Substitutions in a minibinder against a Dabb family protein

The target is a Dabb family protein from Oscillospiraceae, or possibly one domain of it: MIHYLLLKFKPGFFSDEVFSMAVEVFTGIGKALAGIEDVQVSRNCIPRDTNADLLVRMTLEGHEALEAYLEHPLHRSFAEEIEPCISRRLTFDCMEMERLERRETS

The starting design is a 76-residue minibinder: QSKRERIIELAKEAGMSPRQIRYIMSMDDDEEFYRLVRFIVRMLLIRIKRSSSSSSSSESEEIERLARRLARLVSQ

The two are predicted to dock like this:
Amino acid sequence: MIHYLLLKFKPGFFSDEVFSMAVEVFTGIGKALAGIEDVQVSRNCIPRDTNADLLVRMTLEGHEALEAYLEHPLHRSFAEEIEPCISRRLTFDCMEMERLERRETS
Amino acid sequence: QSKRERIIELAKEAGMSPRQIRYIMSMDDDEEFYRLVRFIVRMLLIRIKRSSSSSSSSESEEIERLARRLARLVSQ
């Protein structure tokens, strides 16, 4: 199962320091919990009003890993700390493979 | 001079951006104001730590002292 987190920050509140903190938090959670792999933290590279600033992606073994991640002290602390600084938060969870005609070169 | 006003003065001296200053000054709720300032202080300290590990200057040391004073003021 793949978990996505997208964050958009208020003007002037996304910085290299925020990015570094996110990298430390999410990689730290991935190291602390079994069932989390392929943690990725990325910046938005296309400046558009519809784009977020930060993407977090990880592979979770199942719902238990998702629940442990959400309840982890580092996750809760990070979410509480950034709440006043973000303008939008979206999450998305999907299976690792879904069949699409275009993706299967059909 | 109120505690909030002292915090804003220190934040300006520590290099908080004008956009950030304007935004925190618009906060009606004191709790939310302190949460935003604590966030910014943490980011300033991270920046200073990264800079001092590569080089040291009197400007960086002064900004670090201001950021630490701000952190104490916000925590009390």

The site is built from three stretches of the target. A loop carries K10, P11, G12 and F13, a nearby helix presents D16, E17, V18, S20 and M21, and another helical stretch runs from E80 to C85. It mixes hydrophobic side chains with a generous supply of acidic ones, including E17, E80, E81 and E83.

All structures and binding effects here are computed predictions, and experiments might show otherwise. Each variant is made from the current lead, meaning the best design so far. At the outset that is the starting design, which has no reliable placement on the target.

Variant Q20V, in the binder's second helix, has lower predicted affinity for the target than the current lead. A flexible polar amide gives way to a short, branched hydrophobic side chain. Neither design docks convincingly, so there are no contacts to explain the loss.

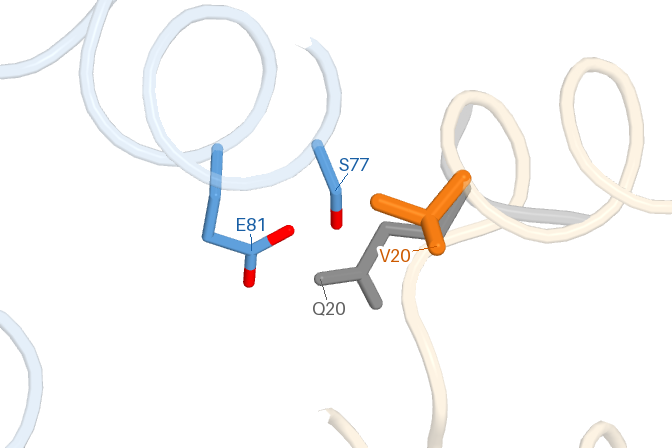
Binder substitution Q20V near target S77 and E81, with the old binder laid onto the new pose, the old side chain in gray, the new one in orange and the target residues in blue. The close-ups each come from a single predicted structure, whose polar contacts are dashed; the description keeps to bonds found in a majority of the models.

Q20M, compared with the current lead, produces looser predicted binding. Methionine keeps roughly the reach of glutamine while giving up its hydrogen-bonding amide. The binder still finds no settled position, and the cause of the decline stays open.

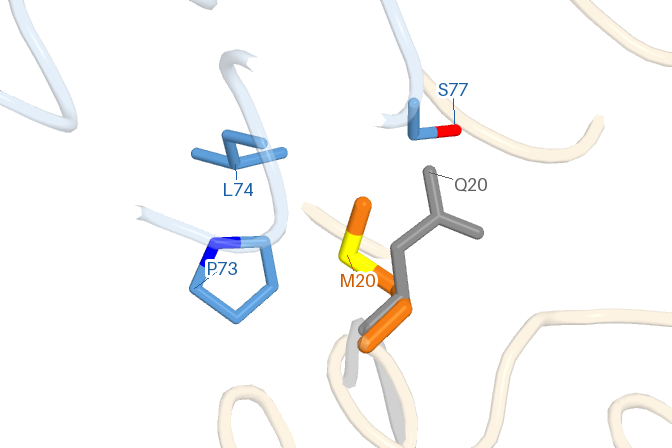
Binder substitution Q20M near target P73, L74 and S77, with the old binder laid onto the new pose.

With M43L introduced in the binder's third helix, the computed affinity falls. Leucine is also hydrophobic, but branched and less adaptable than methionine. Without a dependable pose before or after, we cannot tie that difference to any part of the target.

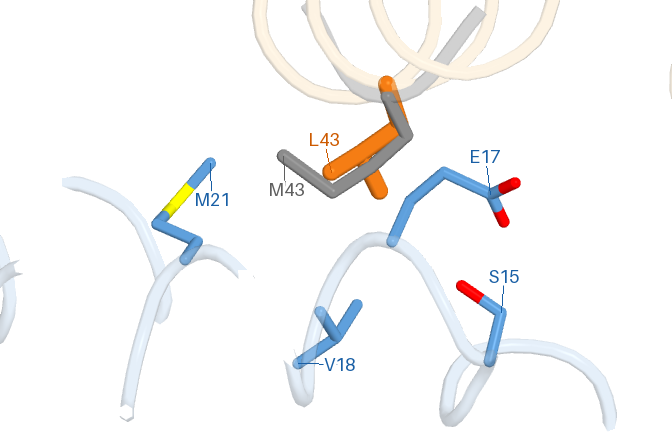
Binder substitution M43L with target S15, E17, V18 and M21.

R42H, one position earlier in the same helix, seems to help predicted binding. The binder now takes up a defined pose, in which H42 lies against target M21 and E81 and hydrogen bonds to E81. Arginine might look the natural partner for a glutamate, but the compact imidazole may fit better here, offering a hydrogen bond and a flat packing face close to the helix. R42H is carried forward in the current lead.

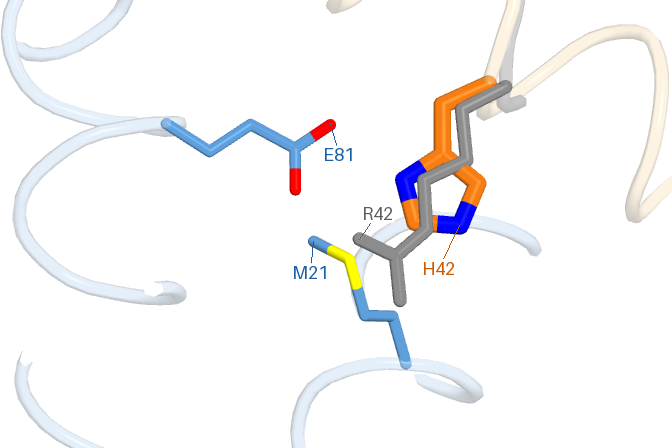
Binder substitution R42H with target M21 and E81.

When Y23E is introduced into the second helix of the current lead, modelled binding declines sharply. Binder Y23 hydrogen bonds to target K10 and rests against both K10 and F13, whereas the glutamate variant has no trustworthy pose. A carboxylate could in principle pair with the lysine, but it probably cannot replace the ring's packing, and it brings negative charge toward an acidic site.

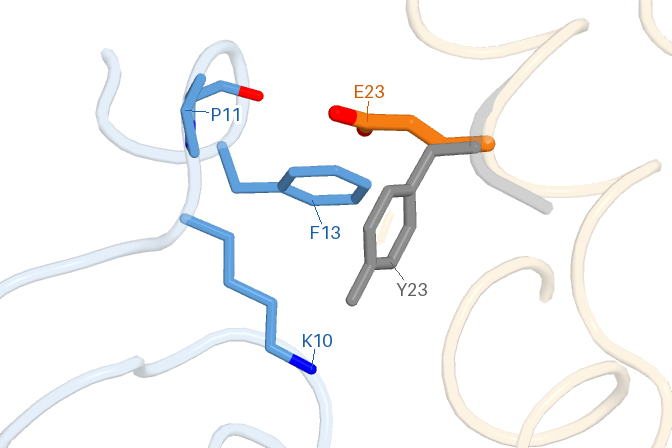
Binder substitution Y23E with target K10, P11 and F13, the variant laid onto the earlier design's pose.

For the Q20A variant, the predicted result is a large loss of binding relative to the current lead. Binder Q20 hydrogen bonds to the backbone of target G12 and touches F13, and with alanine the docking becomes uncertain. In this design the glutamine may be helping to hold the start of the second helix against the target loop.

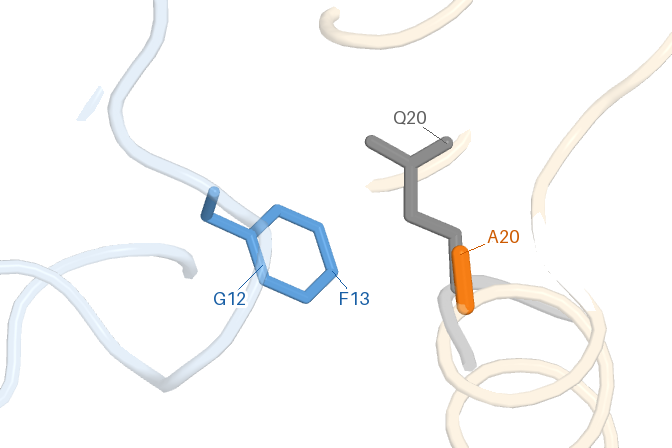
Binder substitution Q20A with target G12 and F13, the variant laid onto the earlier design's pose.

Variant I46T, in the third helix, has far lower predicted affinity than the current lead. Binder I46 sits against target E17 and M21, and the threonine variant cannot be placed reliably. Threonine keeps the branched shape but is smaller and carries a hydroxyl, so the likely cost is the nonpolar surface that meets the methionine and the aliphatic part of the glutamate.

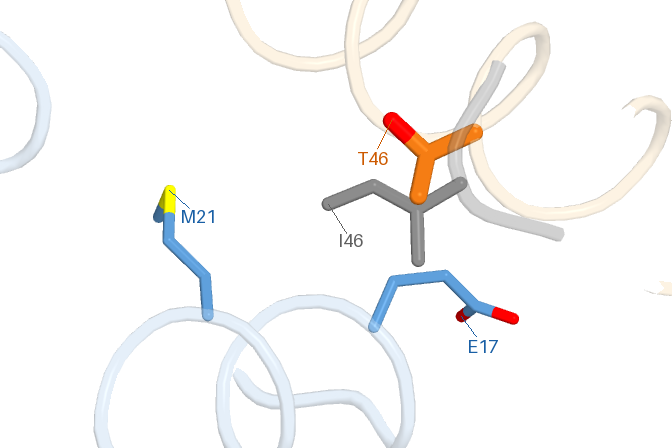
Binder substitution I46T with target E17 and M21.

Y23F, compared with the current lead, produces much looser modelled binding. The ring that meets target K10 and F13 is still available, but the hydroxyl is gone, and the defined pose goes with it. This points to the hydrogen bond with K10 as important. Taken with Y23E, it suggests that neither a ring nor a polar group is enough alone, and that tyrosine suits this position by supplying both.

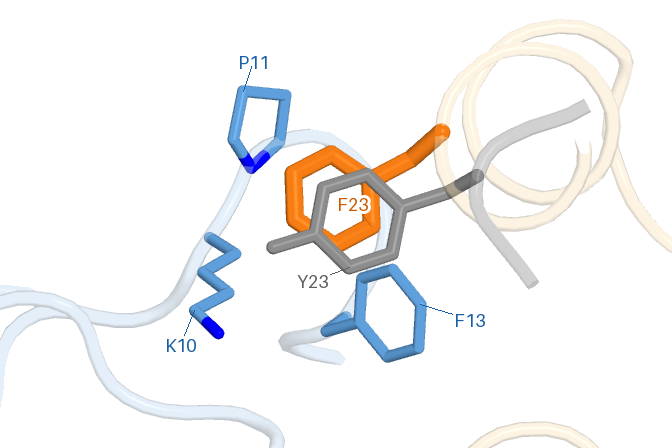
Binder substitution Y23F with target K10, P11 and F13.

With S17D introduced in the loop before the binder's second helix, predicted affinity rises. Serine has no persistent contact with the target, while the aspartate just grazes target G12, and binder Q20 now packs against G12 as well. So light a touch hardly explains the gain. Aspartate is good at capping the start of a helix, and it may steady this end of the binder against the target loop. S17D joins R42H in the current lead.

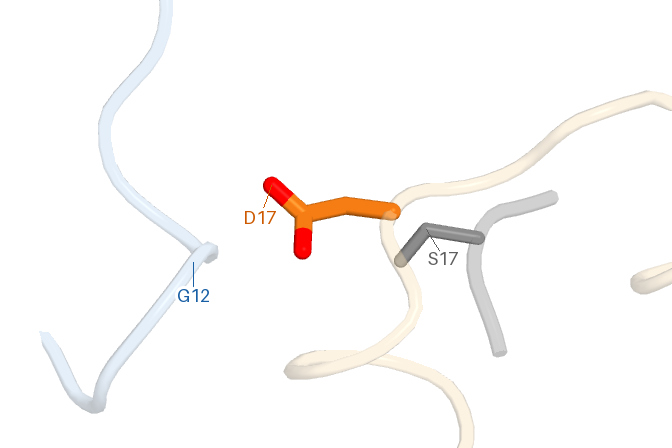
Binder substitution S17D with target G12.

Q20R seems to hurt predicted binding. Arginine keeps the glutamine's hydrogen bond to the target G12 backbone and its packing with G12 and F13. Binder Y23 also gains contact with target P11, and binder I24 with target F13, but across the interface binder R35 loses its hydrogen bond to the backbone of target E80. One reading is that the longer side chain shifts the binder, improving the fit at the loop at the expense of the opposite edge.

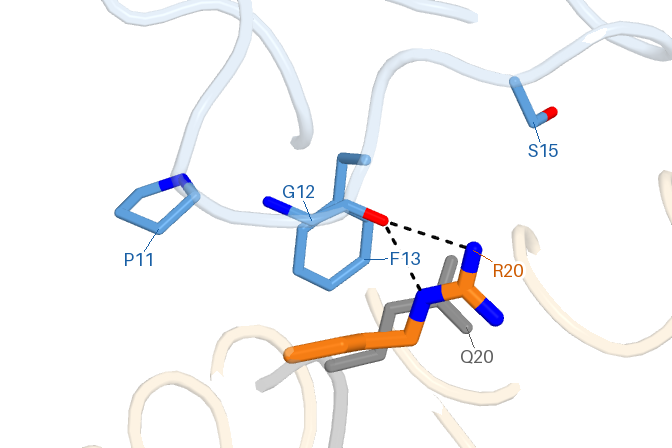
Binder substitution Q20R with target P11, G12, F13 and S15.

When F39L is introduced into the third helix of the current lead, computed binding declines steeply. Binder F39 touches target F13, V18, E81 and C85, so this one side chain ties together all three stretches of the site. With leucine, no clear binding mode remains. Leucine is hydrophobic too, but it presumably lacks the reach and the broad face needed to span these residues.

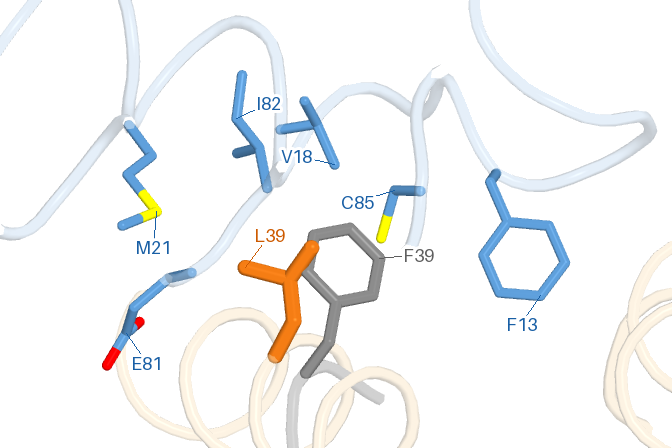
Binder substitution F39L with target F13, V18, M21, E81, I82 and C85.

For the H42D variant, the result is a loss of predicted binding relative to the current lead. The aspartate still lies against target E81, but the histidine's hydrogen bond is gone and two negative charges now sit close together. Repulsion is a likely contributor. Since arginine also does worse than histidine here, the preference appears to involve size and hydrogen-bond geometry as well as charge.

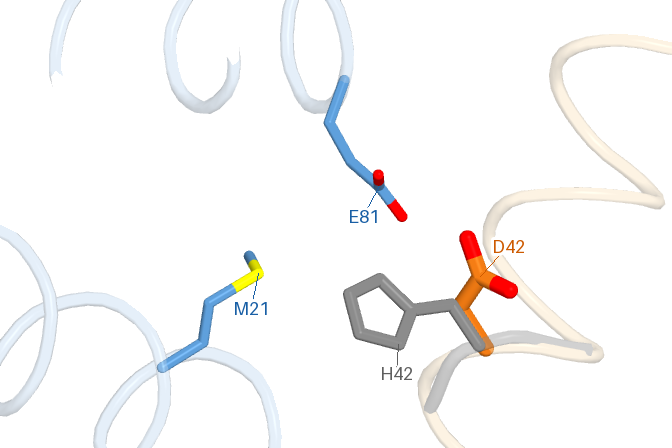
Binder substitution H42D with target M21 and E81.

Variant R35Y, early in the third helix, has much lower modelled affinity than the current lead. Binder R35 hydrogen bonds to the backbone of target E80, forms a salt bridge with E83 and leans on P84. The tyrosine variant has no well-defined pose. A tyrosine might pack against a proline, but it cannot form the salt bridge, and its rigid ring probably cannot follow the arginine's path to the backbone.

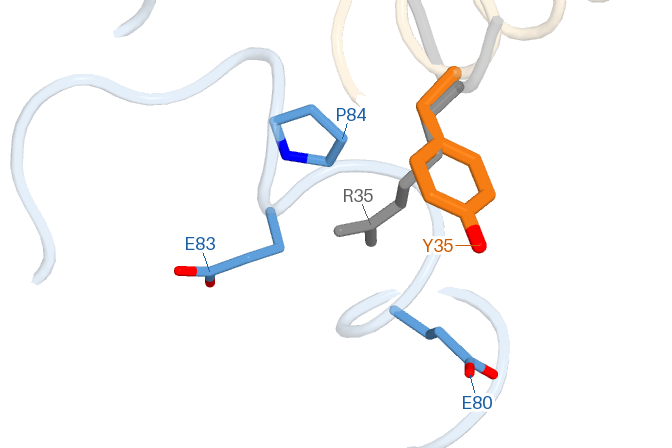
Binder substitution R35Y with target E80, E83 and P84.

F39M, compared with the current lead, produces far looser predicted binding. Here the complex stays defined, so we can see what is lost: methionine still meets target E81 and C85 but no longer reaches F13 or V18. Binder R35 picks up packing against target E83, which does not compensate. Together with F39L, this argues that position 39 needs to bridge the whole hydrophobic center of the site, as the phenyl ring does.

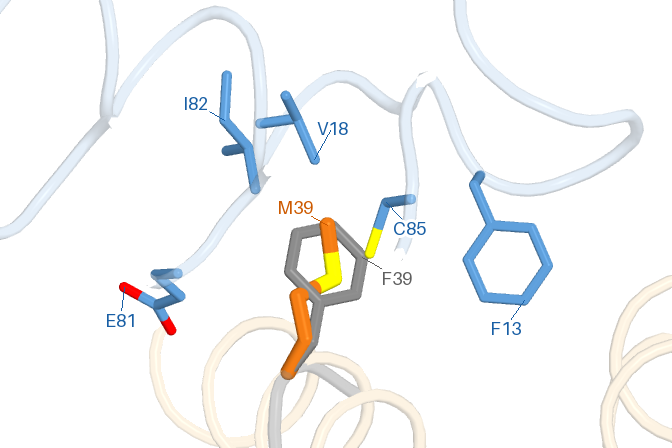
Binder substitution F39M with target F13, V18, E81, I82 and C85.

With Q20A introduced into the current lead, which now carries S17D, predicted affinity rises. Alanine gives up the hydrogen bond to the target G12 backbone but stays in contact with G12 and F13. Binder D17 now packs properly against target G12, and binder I24 reaches target F13, as though the small side chain lets the helix settle closer to the loop.

The same substitution causes a large predicted loss when binder position 17 is serine, and S17D is the only difference between the two backgrounds. Perhaps the aspartate steadies this region enough that the glutamine's hydrogen bond becomes dispensable and close packing counts for more. Q20A is carried forward with S17D and R42H.

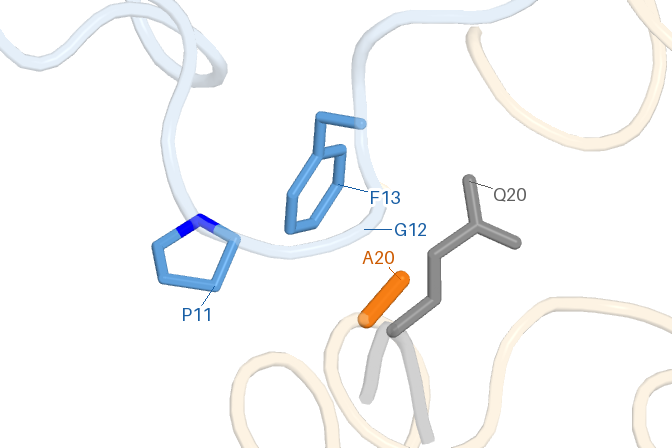
Binder substitution Q20A with target P11, G12 and F13.

M43V seems not to matter for predicted binding. Binder M43 spreads over target E17, V18 and M21, while the shorter valine reaches only E17. The contacts do not explain why this costs so little, or why leucine is unfavorable in the starting design, although that is a different background with no settled pose. The current lead keeps methionine.

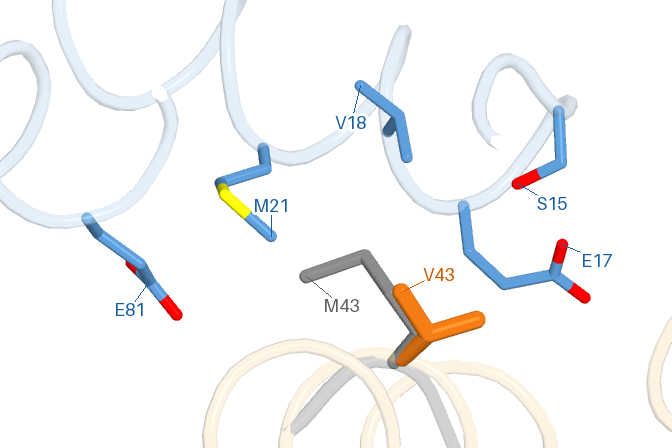
Binder substitution M43V with target S15, E17, V18, M21 and E81.

When I46L is introduced into the current lead, modelled binding holds steady. In this background binder I46 touches only target E17, and leucine adds M21 without a clear benefit. Set beside I46T, this suggests that the position needs a nonpolar side chain of about this size and cares little where it branches. Isoleucine stays.

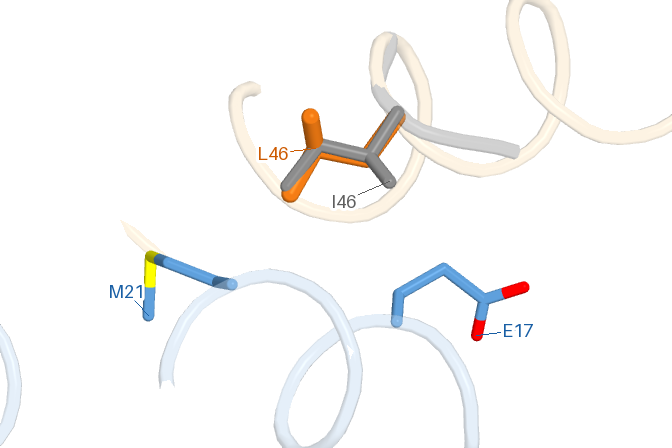
Binder substitution I46L with target E17 and M21.

For the S53A variant, predicted binding is on a par with the current lead. Position 53 lies in the serine-rich loop after the binder's third helix, and neither serine nor alanine makes lasting contact with the target. Removing a hydroxyl there presumably leaves the interface untouched, and the substitution is not kept.

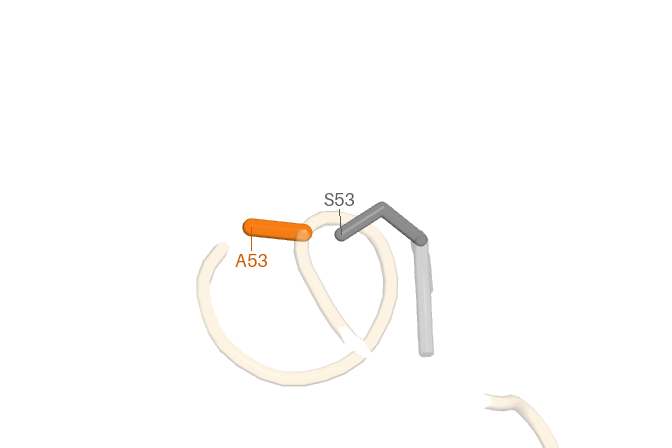
Binder substitution S53A, with no target residue close enough to be drawn.

Variant R50F, toward the end of the third helix, has predicted affinity similar to that of the current lead. Binder R50 forms a salt bridge with target E17, whereas phenylalanine finds no regular partner. The bridge may be worth little because it lies at the rim, where water competes for charges, and because binder R47 also pairs with target E17 in the current lead. Arginine is retained.

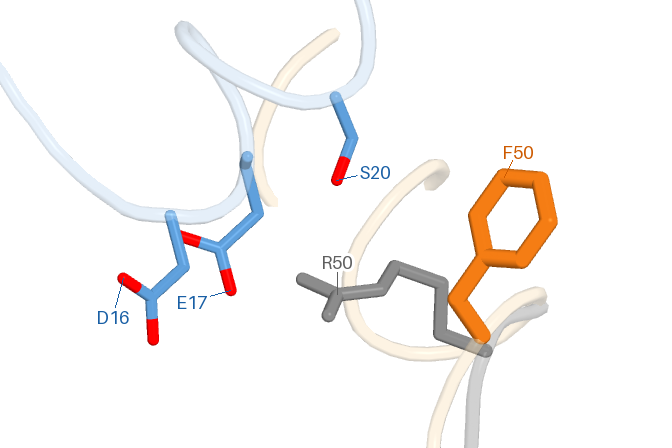
Binder substitution R50F with target D16, E17 and S20.

The best design overall carries S17D, Q20A and R42H: QSKRERIIELAKEAGMDPRAIRYIMSMDDDEEFYRLVRFIVHMLLIRIKRSSSSSSSSESEEIERLARRLARLVSQ

It is predicted to bind far better than the starting design, and its interface is modelled with confidence. The binder's second helix and the loop before it cover target K10 to F13, while its third helix lies across both helical stretches of the site.

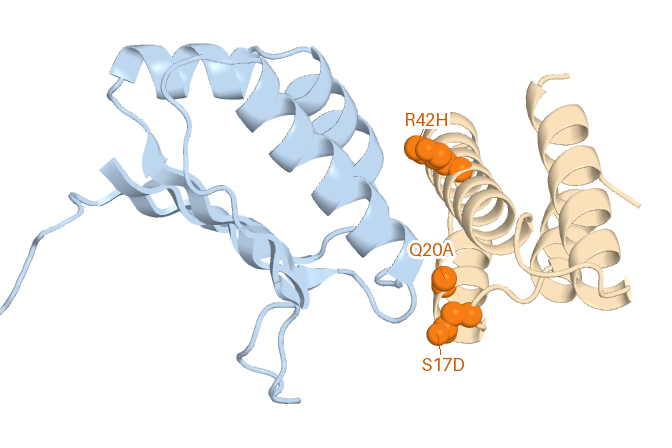
The whole final complex, with the target in pale blue, the binder in pale orange and the side chains changed by S17D, Q20A and R42H as orange spheres.

For this target, the predictions favor a binder with an aromatic center and specific polar partners around it. Binder position 39 does best as phenylalanine, spanning target F13, V18, E81 and C85. Position 23 does best as tyrosine, with its ring on target F13 and its hydroxyl available to K10, and position 35 as arginine, engaging target E83 and the E80 backbone. Histidine is preferred at binder position 42, beside target E81, and isoleucine or leucine at 46. Against the target loop, the favored pairing is aspartate at binder position 17 with alanine at 20. Binder positions 43, 50 and 53 look more forgiving, accepting valine, phenylalanine and alanine respectively in the best design.

The predictions argue against replacing the binder's ring at 39 with leucine or methionine, removing the hydroxyl or the ring at 23, trading the arginine at 35 for tyrosine, or putting a small polar residue at 46. They also disfavor an acid facing target E81, and the acidic site is no reason to add arginine freely, since it is the poorer choice at both binder positions 20 and 42. Above all, they favor treating the residues that face the target loop as a pair, because alanine at binder position 20 is expected to help only once the aspartate at 17 is in place.